Q: How does an antibody grip a surface where small, greasy helical side chains lie among histidines and charged groups? The target is a DUF4129 domain-containing protein from Pseudonocardiaceae.

Target sequence: MTRAGDPWAVARQARTLNEAHDAVGRLRPPPSGEMPVWLEFYRRSAAVYAEVAETDRGHHHEALYWAGREARMAEEIDSRIRSGARAD

Starting antibody Fv: VH: QVQLVESGGGVVRPGRSLRLSCAASGFTLSSYVMNWVRQAPGKGLEWVAYILPIGNLKYYRDSVKGRFTISRDDSKNTLYLQMNSLRTEDTAVYYCARARTKESPGVLLMLGMDVWGLGTTVTVSS VL: DIVMTQSPLSLSVTPGEPASISCRSSQSLLDGSGYIYLDWYLQKPGHSPQLLIYLVSNRYSGVPDRFSGSGSGTEYTLKISRVEAEDVGVYYCMQSYISPLTFGQGTKLEIK

The two are predicted to dock like this:
Amino acid sequence: MTRAGDPWAVARQARTLNEAHDAVGRLRPPPSGEMPVWLEFYRRSAAVYAEVAETDRGHHHEALYWAGREARMAEEIDSRIRSGARAD
Amino acid sequence: QVQLVESGGGVVRPGRSLRLSCAASGFTLSSYVMNWVRQAPGKGLEWVAYILPIGNLKYYRDSVKGRFTISRDDSKNTLYLQMNSLRTEDTAVYYCARARTKESPGVLLMLGMDVWGLGTTVTVSS
Amino acid sequence: DIVMTQSPLSLSVTPGEPASISCRSSQSLLDGSGYIYLDWYLQKPGHSPQLLIYLVSNRYSGVPDRFSGSGSGTEYTLKISRVEAEDVGVYYCMQSYISPLTFGQGTKLEIK
């Protein structure tokens, strides 16, 4: 996971809320991105904020808010992907 | 009535495993932050872990991290604590406890642990 | 970890008299949004804990108004205006600002 060119390497090392916002923001897909790309983005960003809730003492409850929000977005997209596959 | 009932405690030797259960009634467990809190004989309260309603977010005290896993089964309205590699210092009464939360813009508030179970006893001895 | 220090660890009170329990945190419990994450619990003999006060000063539903909480920064106080026999037990402060959540050592309240 520490390979050169891993786009999430910096984000996984974020230890403050501001670092997480900056790193996640740089990795945000374009609005036209496909649902699997957005699903992966929301899953990984949720994990980044979940770790920051542990490491950034002054922003624990804020990091929990963002981790939860990103996880909700991931679940919503995952549900739509599953529903589309079933319809086929 | 709102109720939490723990089970699964027992006497085991160090290195063994136990799974605690906490059955919720009168409310939907998945809408709350659920906690495990323990109390060693003659000692004070010690927080062990909690799980948030969204995102399967789990947080542990350092002394149990990697050994204990908090989880829930929403279809059974039941909280679990899987305890592996048990040590004598894990000997305690284990309580499950419900906490309310409130979202304020950019912040998740914790509003106290308002419902507690009766506890289940775990004894780890050689 | 935030260390929560209670004083006194034990007190004996004549019924009808006031009681005061202090709780000190090793660092501020105030977040960037202005909330202070300090709760009070009572554990009566032979029972599980019960919530008394959340977010410093909010009485939980059904808690008698003789209980009040106050404080800021690193200093917090639980007051009982007139102690009754049913108030016997061990009182704990707890911080939920930073994981891991931590309790004070407890204050045992007894009736003289």
């Amino acid at each position: 996971m520490t390979r050169a060119g891993d786009p999430w390497a910096v984000a996984r090392q974020a230890r403050t809320l501001n670092e997480a916002h900056d790193a996640v923001g740089r990795l945000r897909p374009p609005p036209s991105g496909e649902m699997p790309v957005w699903l992966e983005f929301y899953r990984r960003s949720a994990a980044v904020y979940a770790e920051v809730a542990e490491t950034d003492r002054g922003h624990h409850h804020e990091a929990l808010y963002w981790a939860g929000r990103e996880a909700r977005m991931a679940e919503e997209i995952d549900s739509r992907i599953r529903s589309g596959a079933r319809a086929d | 009535q709102v109720q939490l009932v723990e089970s699964g405690g027992g006497v085991v030797r160090p290195g063994r495993s136990l799974r605690l259960s906490c059955a919720a009634s009168g409310f939907t467990l998945s809408s709350y932050v659920m906690n495990w809190v323990r109390q060693a004989p003659g000692k004070g309260l010690e927080w062990v872990a909690y799980i948030l309603p969204i995102g399967n977010l789990k947080y542990y005290r350092d002394s149990v991290k990697g050994r204990f896993t908090i989880s829930r089964d929403d279809s059974k309205n039941t909280l679990y604590l899987q305890m592996n590699s048990l040590r004598t210092e894990d000997t305690a009464v284990y309580y499950c406890a419900r906490a309310r939360t409130k979202e304020s813009p950019g912040v998740l508030l914790m509003l106290g642990m308002d419902v507690w179970g009766l506890g289940t006893t775990v004894t780890v001895s050689s | 970890d935030i260390v929560m220090t209670q004083s006194p660890l034990s007190l004996s009170v004549t019924p009808g008299e006031p009681a005061s329990i202090s709780c000190r945190s090793s660092q501020s419990l105030l977040d960037g949004s202005g909330y202070i994450y300090l709760d009070w619990y009572l554990q009566k003999p032979g029972h599980s804990p019960q919530l008394l006060i959340y977010l410093v000063s909010n009485r939980y539903s059904g808690v008698p108004d003789r209980f009040s909480g106050s404080g800021s920064g690193t200093e917090y106080t639980l007051k009982i205006s007139r102690v009754e026999a049913e108030d016997v037990g061990v009182y704990y402060c707890m911080q939920s600002y930073i994981s891991p959540l931590t309790f004070g050592q407890g204050t045992k309240l007894e009736i003289k």

A: It has to cover the nonpolar patches while leaving polar groups a partner or access to water. All structures and binding outcomes here are computed, not measured. Numbering runs sequentially along each chain; antibody residues are marked heavy or light, and the rest are the target's. Each step mutates the parent, the best design so far.

Q: Would heavy Y59F with light G32R bind the target any differently from the parent?

A: No, essentially no differently, as predicted. In CDR-H2, heavy Phe59 lacks the hydroxyl that bonds to the target's Ala50 backbone, but adds contact with Glu54 and His60. Light Arg32 in CDR-L1 gains a hydrogen bond to His59. Gains and losses may cancel, and the parent stays.

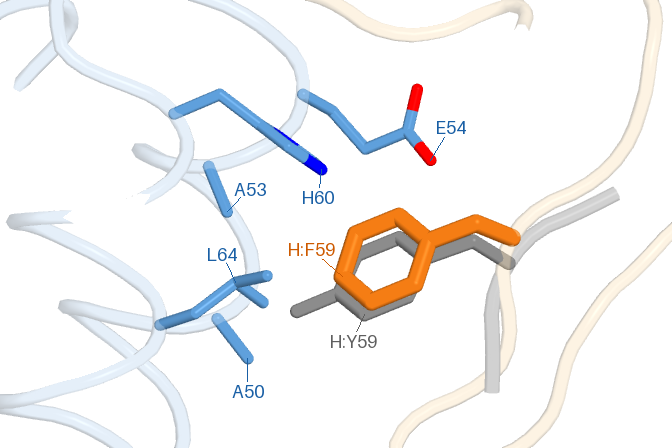
Heavy Y59F, old side chain gray and new orange, with target Ala50, Glu54 and His60 in blue. Only one of the repeated predictions is pictured each time, with dashes for its possible hydrogen bonds; the discussion ignores those that don't recur across predictions.

Q: Is binding lower or higher after heavy I54Q and light Y37H?

A: Far lower in the prediction, with no reliable pose. In the parent, heavy Ile54 lies against target Gly68, Ala71 and Arg72, and light Tyr37 against His61. A polar amide may suit that helical patch poorly, and a smaller ring may cover His61 less well.

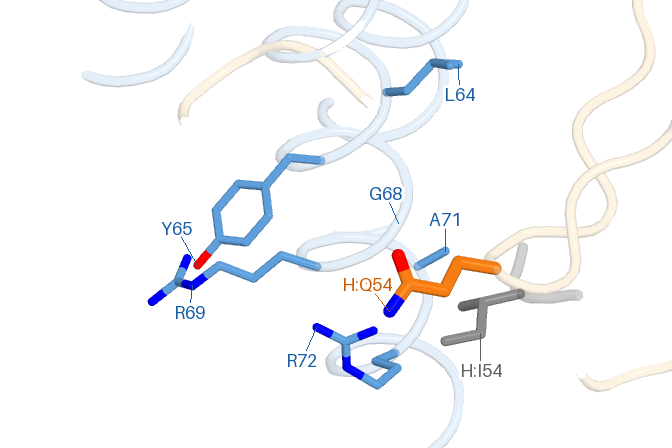
Heavy I54Q laid onto the parent's pose, near target Gly68, Ala71 and Arg72.

Q: How does binding shift, if at all, with heavy L57W and G106M?

A: It is predicted to shift sharply downward, and the complex becomes uncertain. Heavy Leu57 sits against target Ala50 and Ala67, where tryptophan may be too bulky. Heavy Gly106 only grazes Glu62 and Tyr65, though its replacement could also contribute.

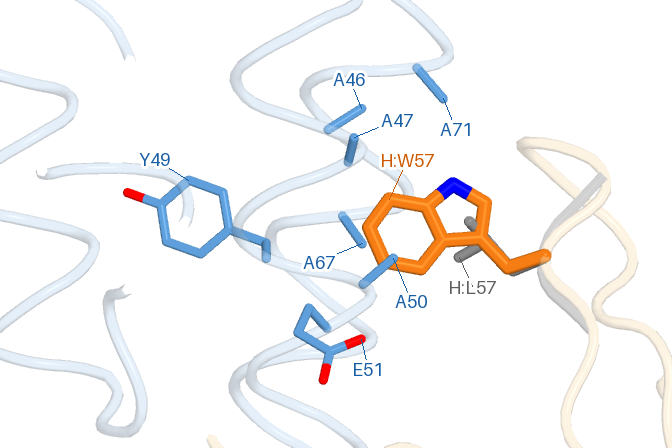
Heavy L57W laid onto the parent's pose, near target Ala50 and Ala67.

Q: Relative to the parent, is heavy L52K with light I98Y tighter or looser?

A: Much looser, as modelled, with no dependable placement. Heavy Leu52 normally meets target Leu64, so lysine would plausibly bury a charge against hydrocarbon. Light Ile98 rests on Arg57, where a ring may not fit.

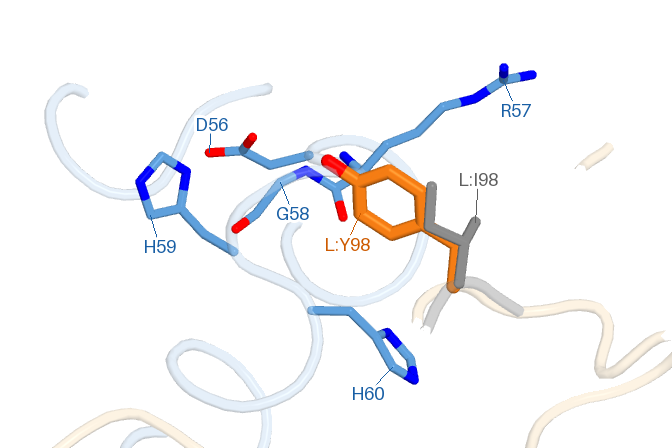
Light I98Y laid onto the parent's pose, near target Arg57 and His60.

Q: Would heavy L52K with light I98F be a stronger or weaker candidate?

A: Far weaker, the prediction suggests, again without a trustworthy pose. Omitting the hydroxyl near target Arg57 brings no rescue. Both variants pair the lysine with an aromatic ring, so either could be responsible.

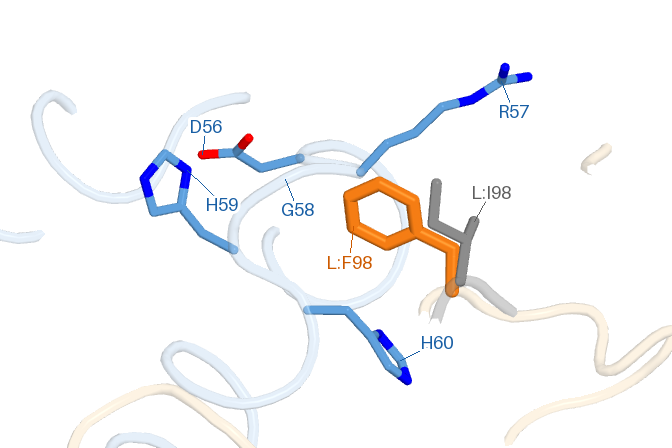
Light I98F laid onto the parent's pose, near target Arg57 and His60.

Q: Does heavy L52I with L108F improve binding?

A: No, it is a predicted regression. In the parent, heavy Leu108 in CDR-H3 hydrogen-bonds through its backbone to target His61, touches Tyr65, and shares Leu64 with heavy Leu52. Both replacements remain hydrophobic, suggesting shape matters, but the new geometry is uncertain.

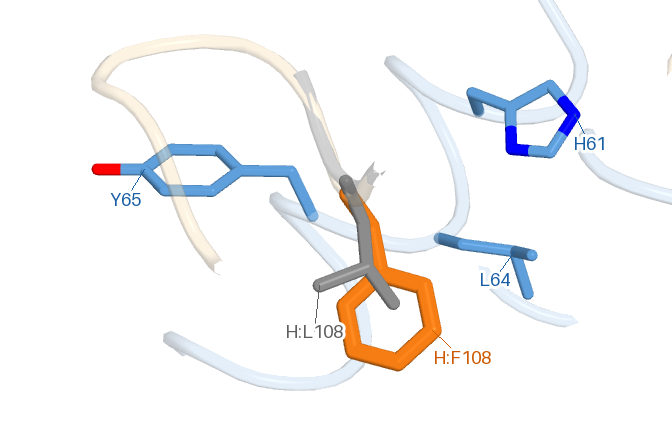
Heavy L108F with target His61, Leu64 and Tyr65.

Q: Would heavy Y59F with M110F bind any differently from the parent?

A: Yes, more strongly, by prediction. Heavy Met110 touches target His61, whereas phenylalanine also reaches Leu64, perhaps filling the space better. Heavy Phe59 again trades its Ala50 hydrogen bond for packing, and heavy Val107 gains contact with His61. Neither mutation is tested alone, and both enter the new parent.

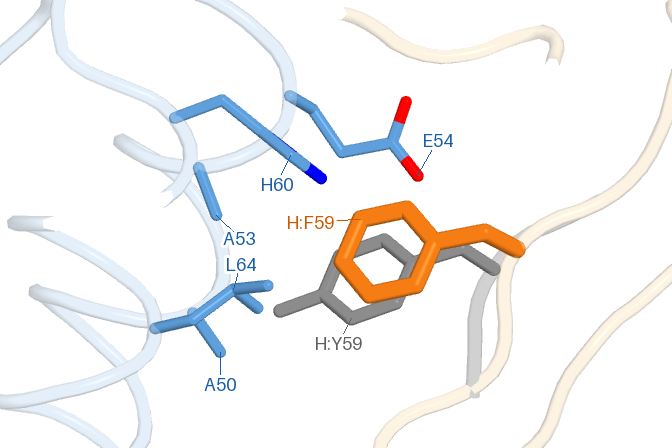
Heavy Y59F with target Ala50, Ala53, Glu54, His60 and Leu64.

Q: Is binding lower or higher after heavy L108N and light Y97D?

A: Much lower, as computed, and no pose is convincing. Asparagine would put a polar group where heavy Leu108 covers target Leu64 and Tyr65. Aspartate removes the light Tyr97 side chain that bonds to the Gly58 backbone. Both could be costly.

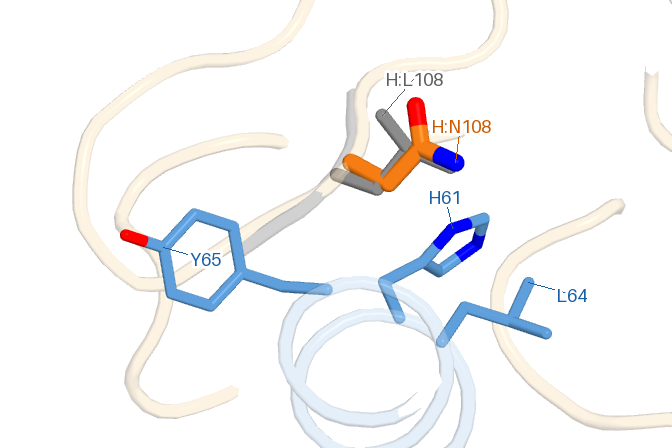
Heavy L108N with target His61, Leu64 and Tyr65.

Q: Can you tell me how binding shifts with heavy E103I and light I98S?

A: Predicted binding doesn't appreciably shift, so the parent stays. Heavy Ile103 keeps contact with target Tyr65 but loses the Arg72 salt bridge. Light Ser98 touches His60 as well as Arg57, while light Tyr97 loses its hydrogen bonds. Those polar links may be dispensable, or their loss offset.

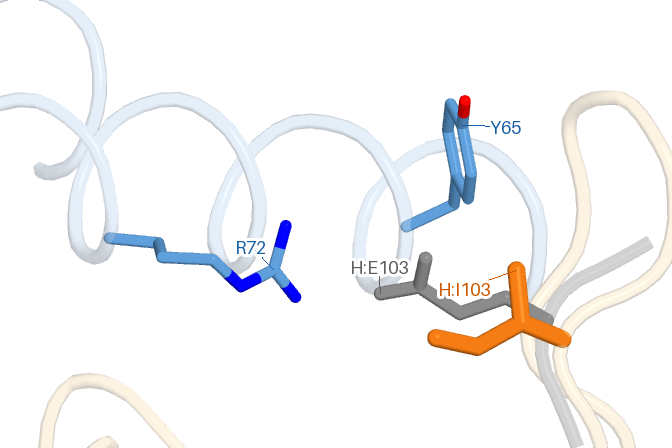
Heavy E103I with target Tyr65 and Arg72.

Q: Is light Y37Q with Y97D tighter or looser than the parent?

A: Looser, in the model. Light Gln37 adds a hydrogen bond to target His61, while light Asp97 keeps its backbone bond to His61 but loses the link to Gly58. The new bond apparently cannot replace what the aromatic side chains provide.

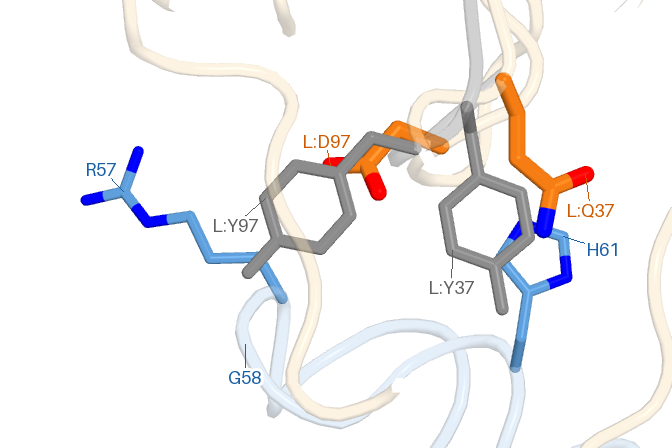
Light Y97D and Y37Q with target Arg57, Gly58 and His61.

Q: Would heavy F110Y with light S33G be a stronger or weaker candidate?

A: Weaker, it seems from the prediction. Heavy Tyr110 keeps target His61 but loses Leu64, and heavy Leu108 slips off Tyr65, so the hydroxyl may disturb the packing. Light Gly33 also gives up a glancing contact with Glu62 and could loosen its loop.

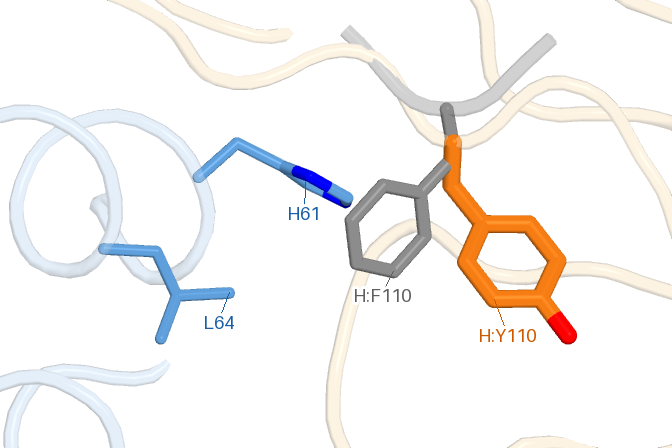
Heavy F110Y with target His61 and Leu64.

Q: Does heavy A99L with light I98D represent an improvement?

A: Yes, a predicted improvement, and both carry forward. Light Asp98 keeps the contact with target Arg57 and adds a salt bridge, a natural pairing of opposite charges, although light Tyr97 loses its hydrogen bonds. Heavy position 99 has no lasting target contact before or after; leucine might help by bracing CDR-H3.

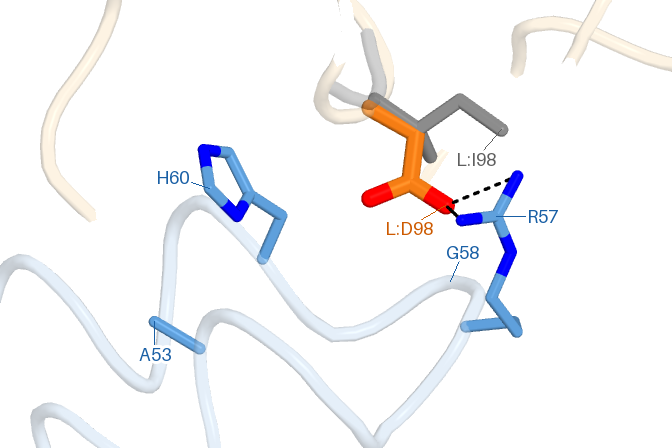
Light I98D with target Arg57, Gly58 and His60.

Q: Would heavy F59Y with G106F leave binding any different?

A: No, it is modelled as essentially the same. Heavy Tyr59 regains the bond to the target's Ala50 backbone, and heavy Phe106 leans on Tyr65 and Trp66, reaching further than glycine. Why these additions bring no gain is unclear, and the parent stays.

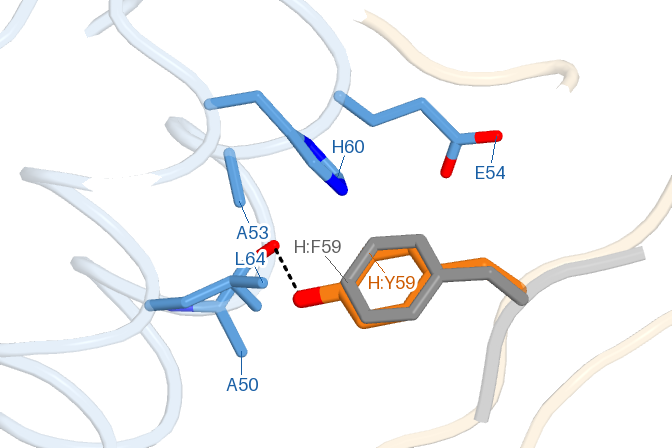
Heavy F59Y with target Ala50, His60 and Leu64.

Q: Is binding lower or higher after heavy L52I and V107I?

A: Neither; the prediction is about level, and neither is kept. Heavy Ile52 still meets target Leu64, and heavy Ile107 still meets His61 and Glu62. This tolerance hints that heavy L108F is the costlier partner in the earlier pairing with heavy L52I, though the parent differs.

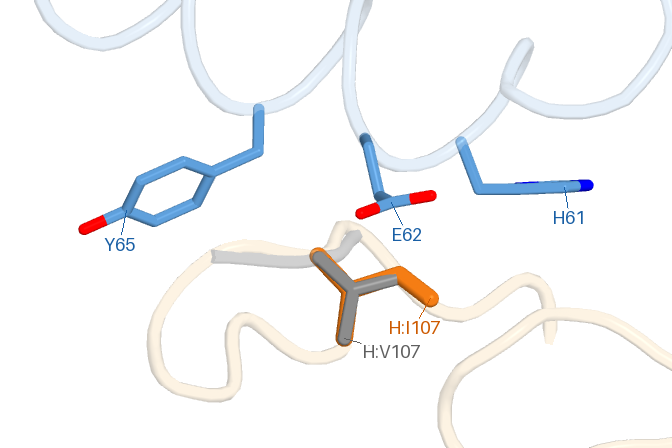
Heavy V107I with target His61, Glu62 and Tyr65.

Q: How does binding shift, if at all, with heavy G106I and L108I?

A: It shifts downward in the prediction. Heavy Ile106 now settles against target Glu62 and Tyr65, heavy Ile108 retains leucine's contacts, and the heavy Gly55 backbone gains a bond to Glu75. The contacts don't explain the loss; branching close to the backbone may strain the loop.

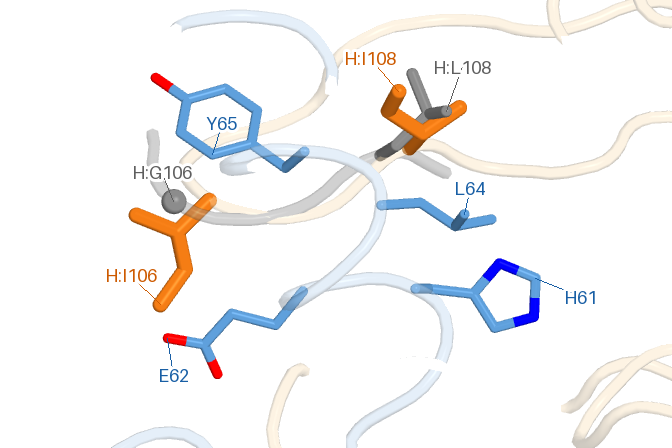
Heavy L108I and G106I with target His61, Glu62, Leu64 and Tyr65.

Q: Relative to the parent, is heavy F59Y with light P100T tighter or looser?

A: Tighter, as computed, and it becomes the parent. Heavy Tyr59 recovers its bond to target Ala50 and leaves His60. Light position 100 makes no steady contact either way, yet the backbones of light Gly32 and light Ser33 now bond to Gly58 and Glu62, respectively. Replacing proline may let the light loops resettle, even with light Asp31 near the like-charged Glu62, but its effect is not isolated.

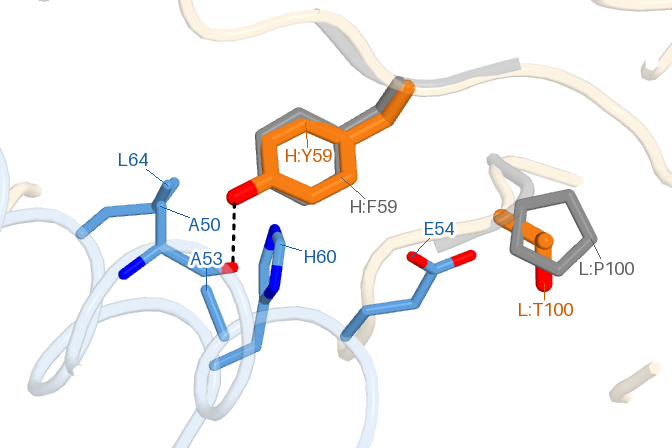
Heavy F59Y and light P100T with target Ala50, Glu54, His60 and Leu64.

Q: Would heavy V107I with L108F be a stronger or weaker candidate?

A: Weaker, by prediction. Both positions keep their target partners, while light Ser33 loses packing on Glu62 and bonds to it by side chain instead of backbone. Since heavy V107I is tolerated in another pairing, the ring beside Leu64 and Tyr65 is the likelier problem.

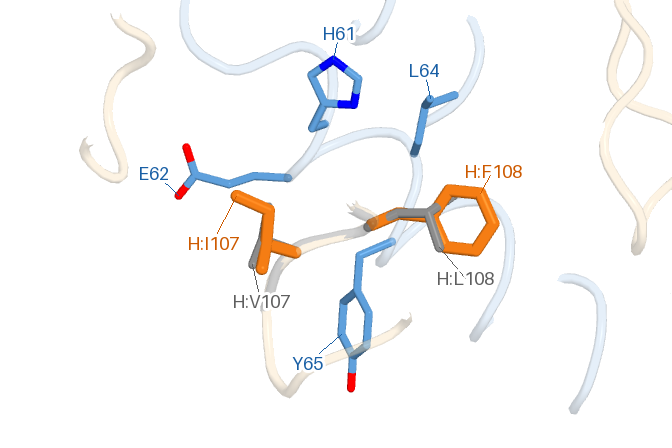
Heavy L108F and V107I with target His61, Glu62, Leu64 and Tyr65.

Q: Does heavy Y59H with G106K improve binding?

A: No, the model shows a regression. Heavy His59 loses the bond to target Ala50 and the contact with Leu64, perhaps through shorter reach. Heavy Lys106 reaches Tyr65 and Trp66, but heavy Val107 and the light Ser33 backbone let go of Glu62. The parent stays.

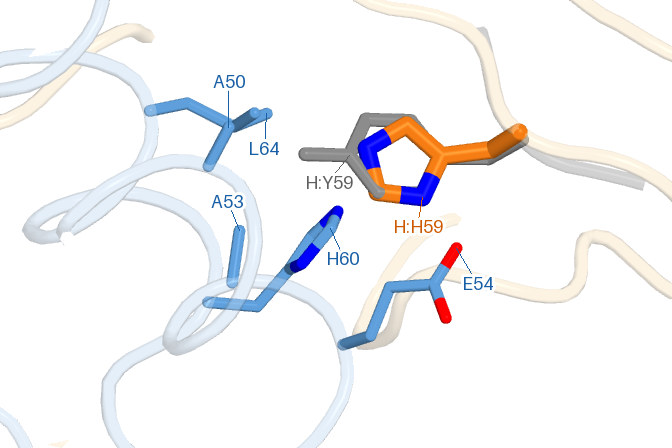
Heavy Y59H with target Ala50, Ala53, Glu54 and Leu64.

Q: Which design is best overall?

A: The one carrying heavy A99L and M110F with light I98D and P100T, and with heavy Tyr59 restored. It is predicted to bind far better than the start, and its modelled interface is confident.

Its sequence: VH: QVQLVESGGGVVRPGRSLRLSCAASGFTLSSYVMNWVRQAPGKGLEWVAYILPIGNLKYYRDSVKGRFTISRDDSKNTLYLQMNSLRTEDTAVYYCARLRTKESPGVLLFLGMDVWGLGTTVTVSS VL: DIVMTQSPLSLSVTPGEPASISCRSSQSLLDGSGYIYLDWYLQKPGHSPQLLIYLVSNRYSGVPDRFSGSGSGTEYTLKISRVEAEDVGVYYCMQSYDSTLTFGQGTKLEIK

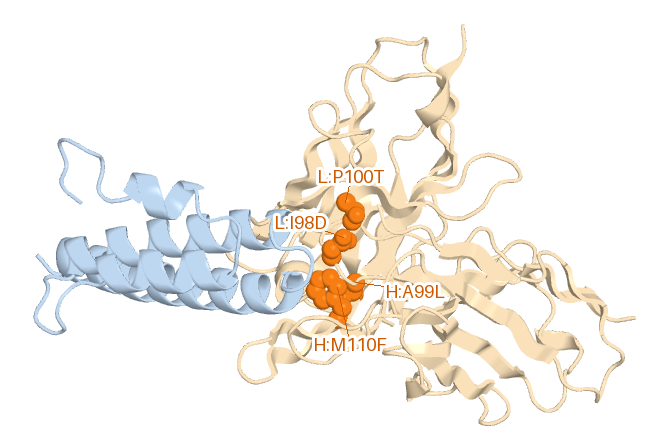
The whole final complex, target pale blue and antibody pale orange, with side chains that differ from the start as orange spheres.

Q: What does this target want from a binder?

A: The predictions favor closely fitted hydrophobic cover over target His61, Leu64 and Tyr65, supplied by heavy Leu108, heavy Phe110 and an aliphatic residue at heavy 52. Heavy Ile54 and heavy Leu57 cover the small helical residues nearby, and heavy 59 suits tyrosine or phenylalanine. Around that core, the favored design pairs light Asp98 with Arg57, heavy Lys65 with Glu54 and heavy Tyr50 with His60, and offers backbone hydrogen bonds to Gly58, His61 and Glu62.

Because the mutations come in pairs, individual blame is tentative. Still, the predictions argue against replacing heavy Leu108 or the tyrosines at light 37 and 97, and against charge at heavy 52, polarity at heavy 54, bulk at heavy 57 or a hydroxyl at heavy 110. They favor matching the site's shape and charge over simply adding contacts.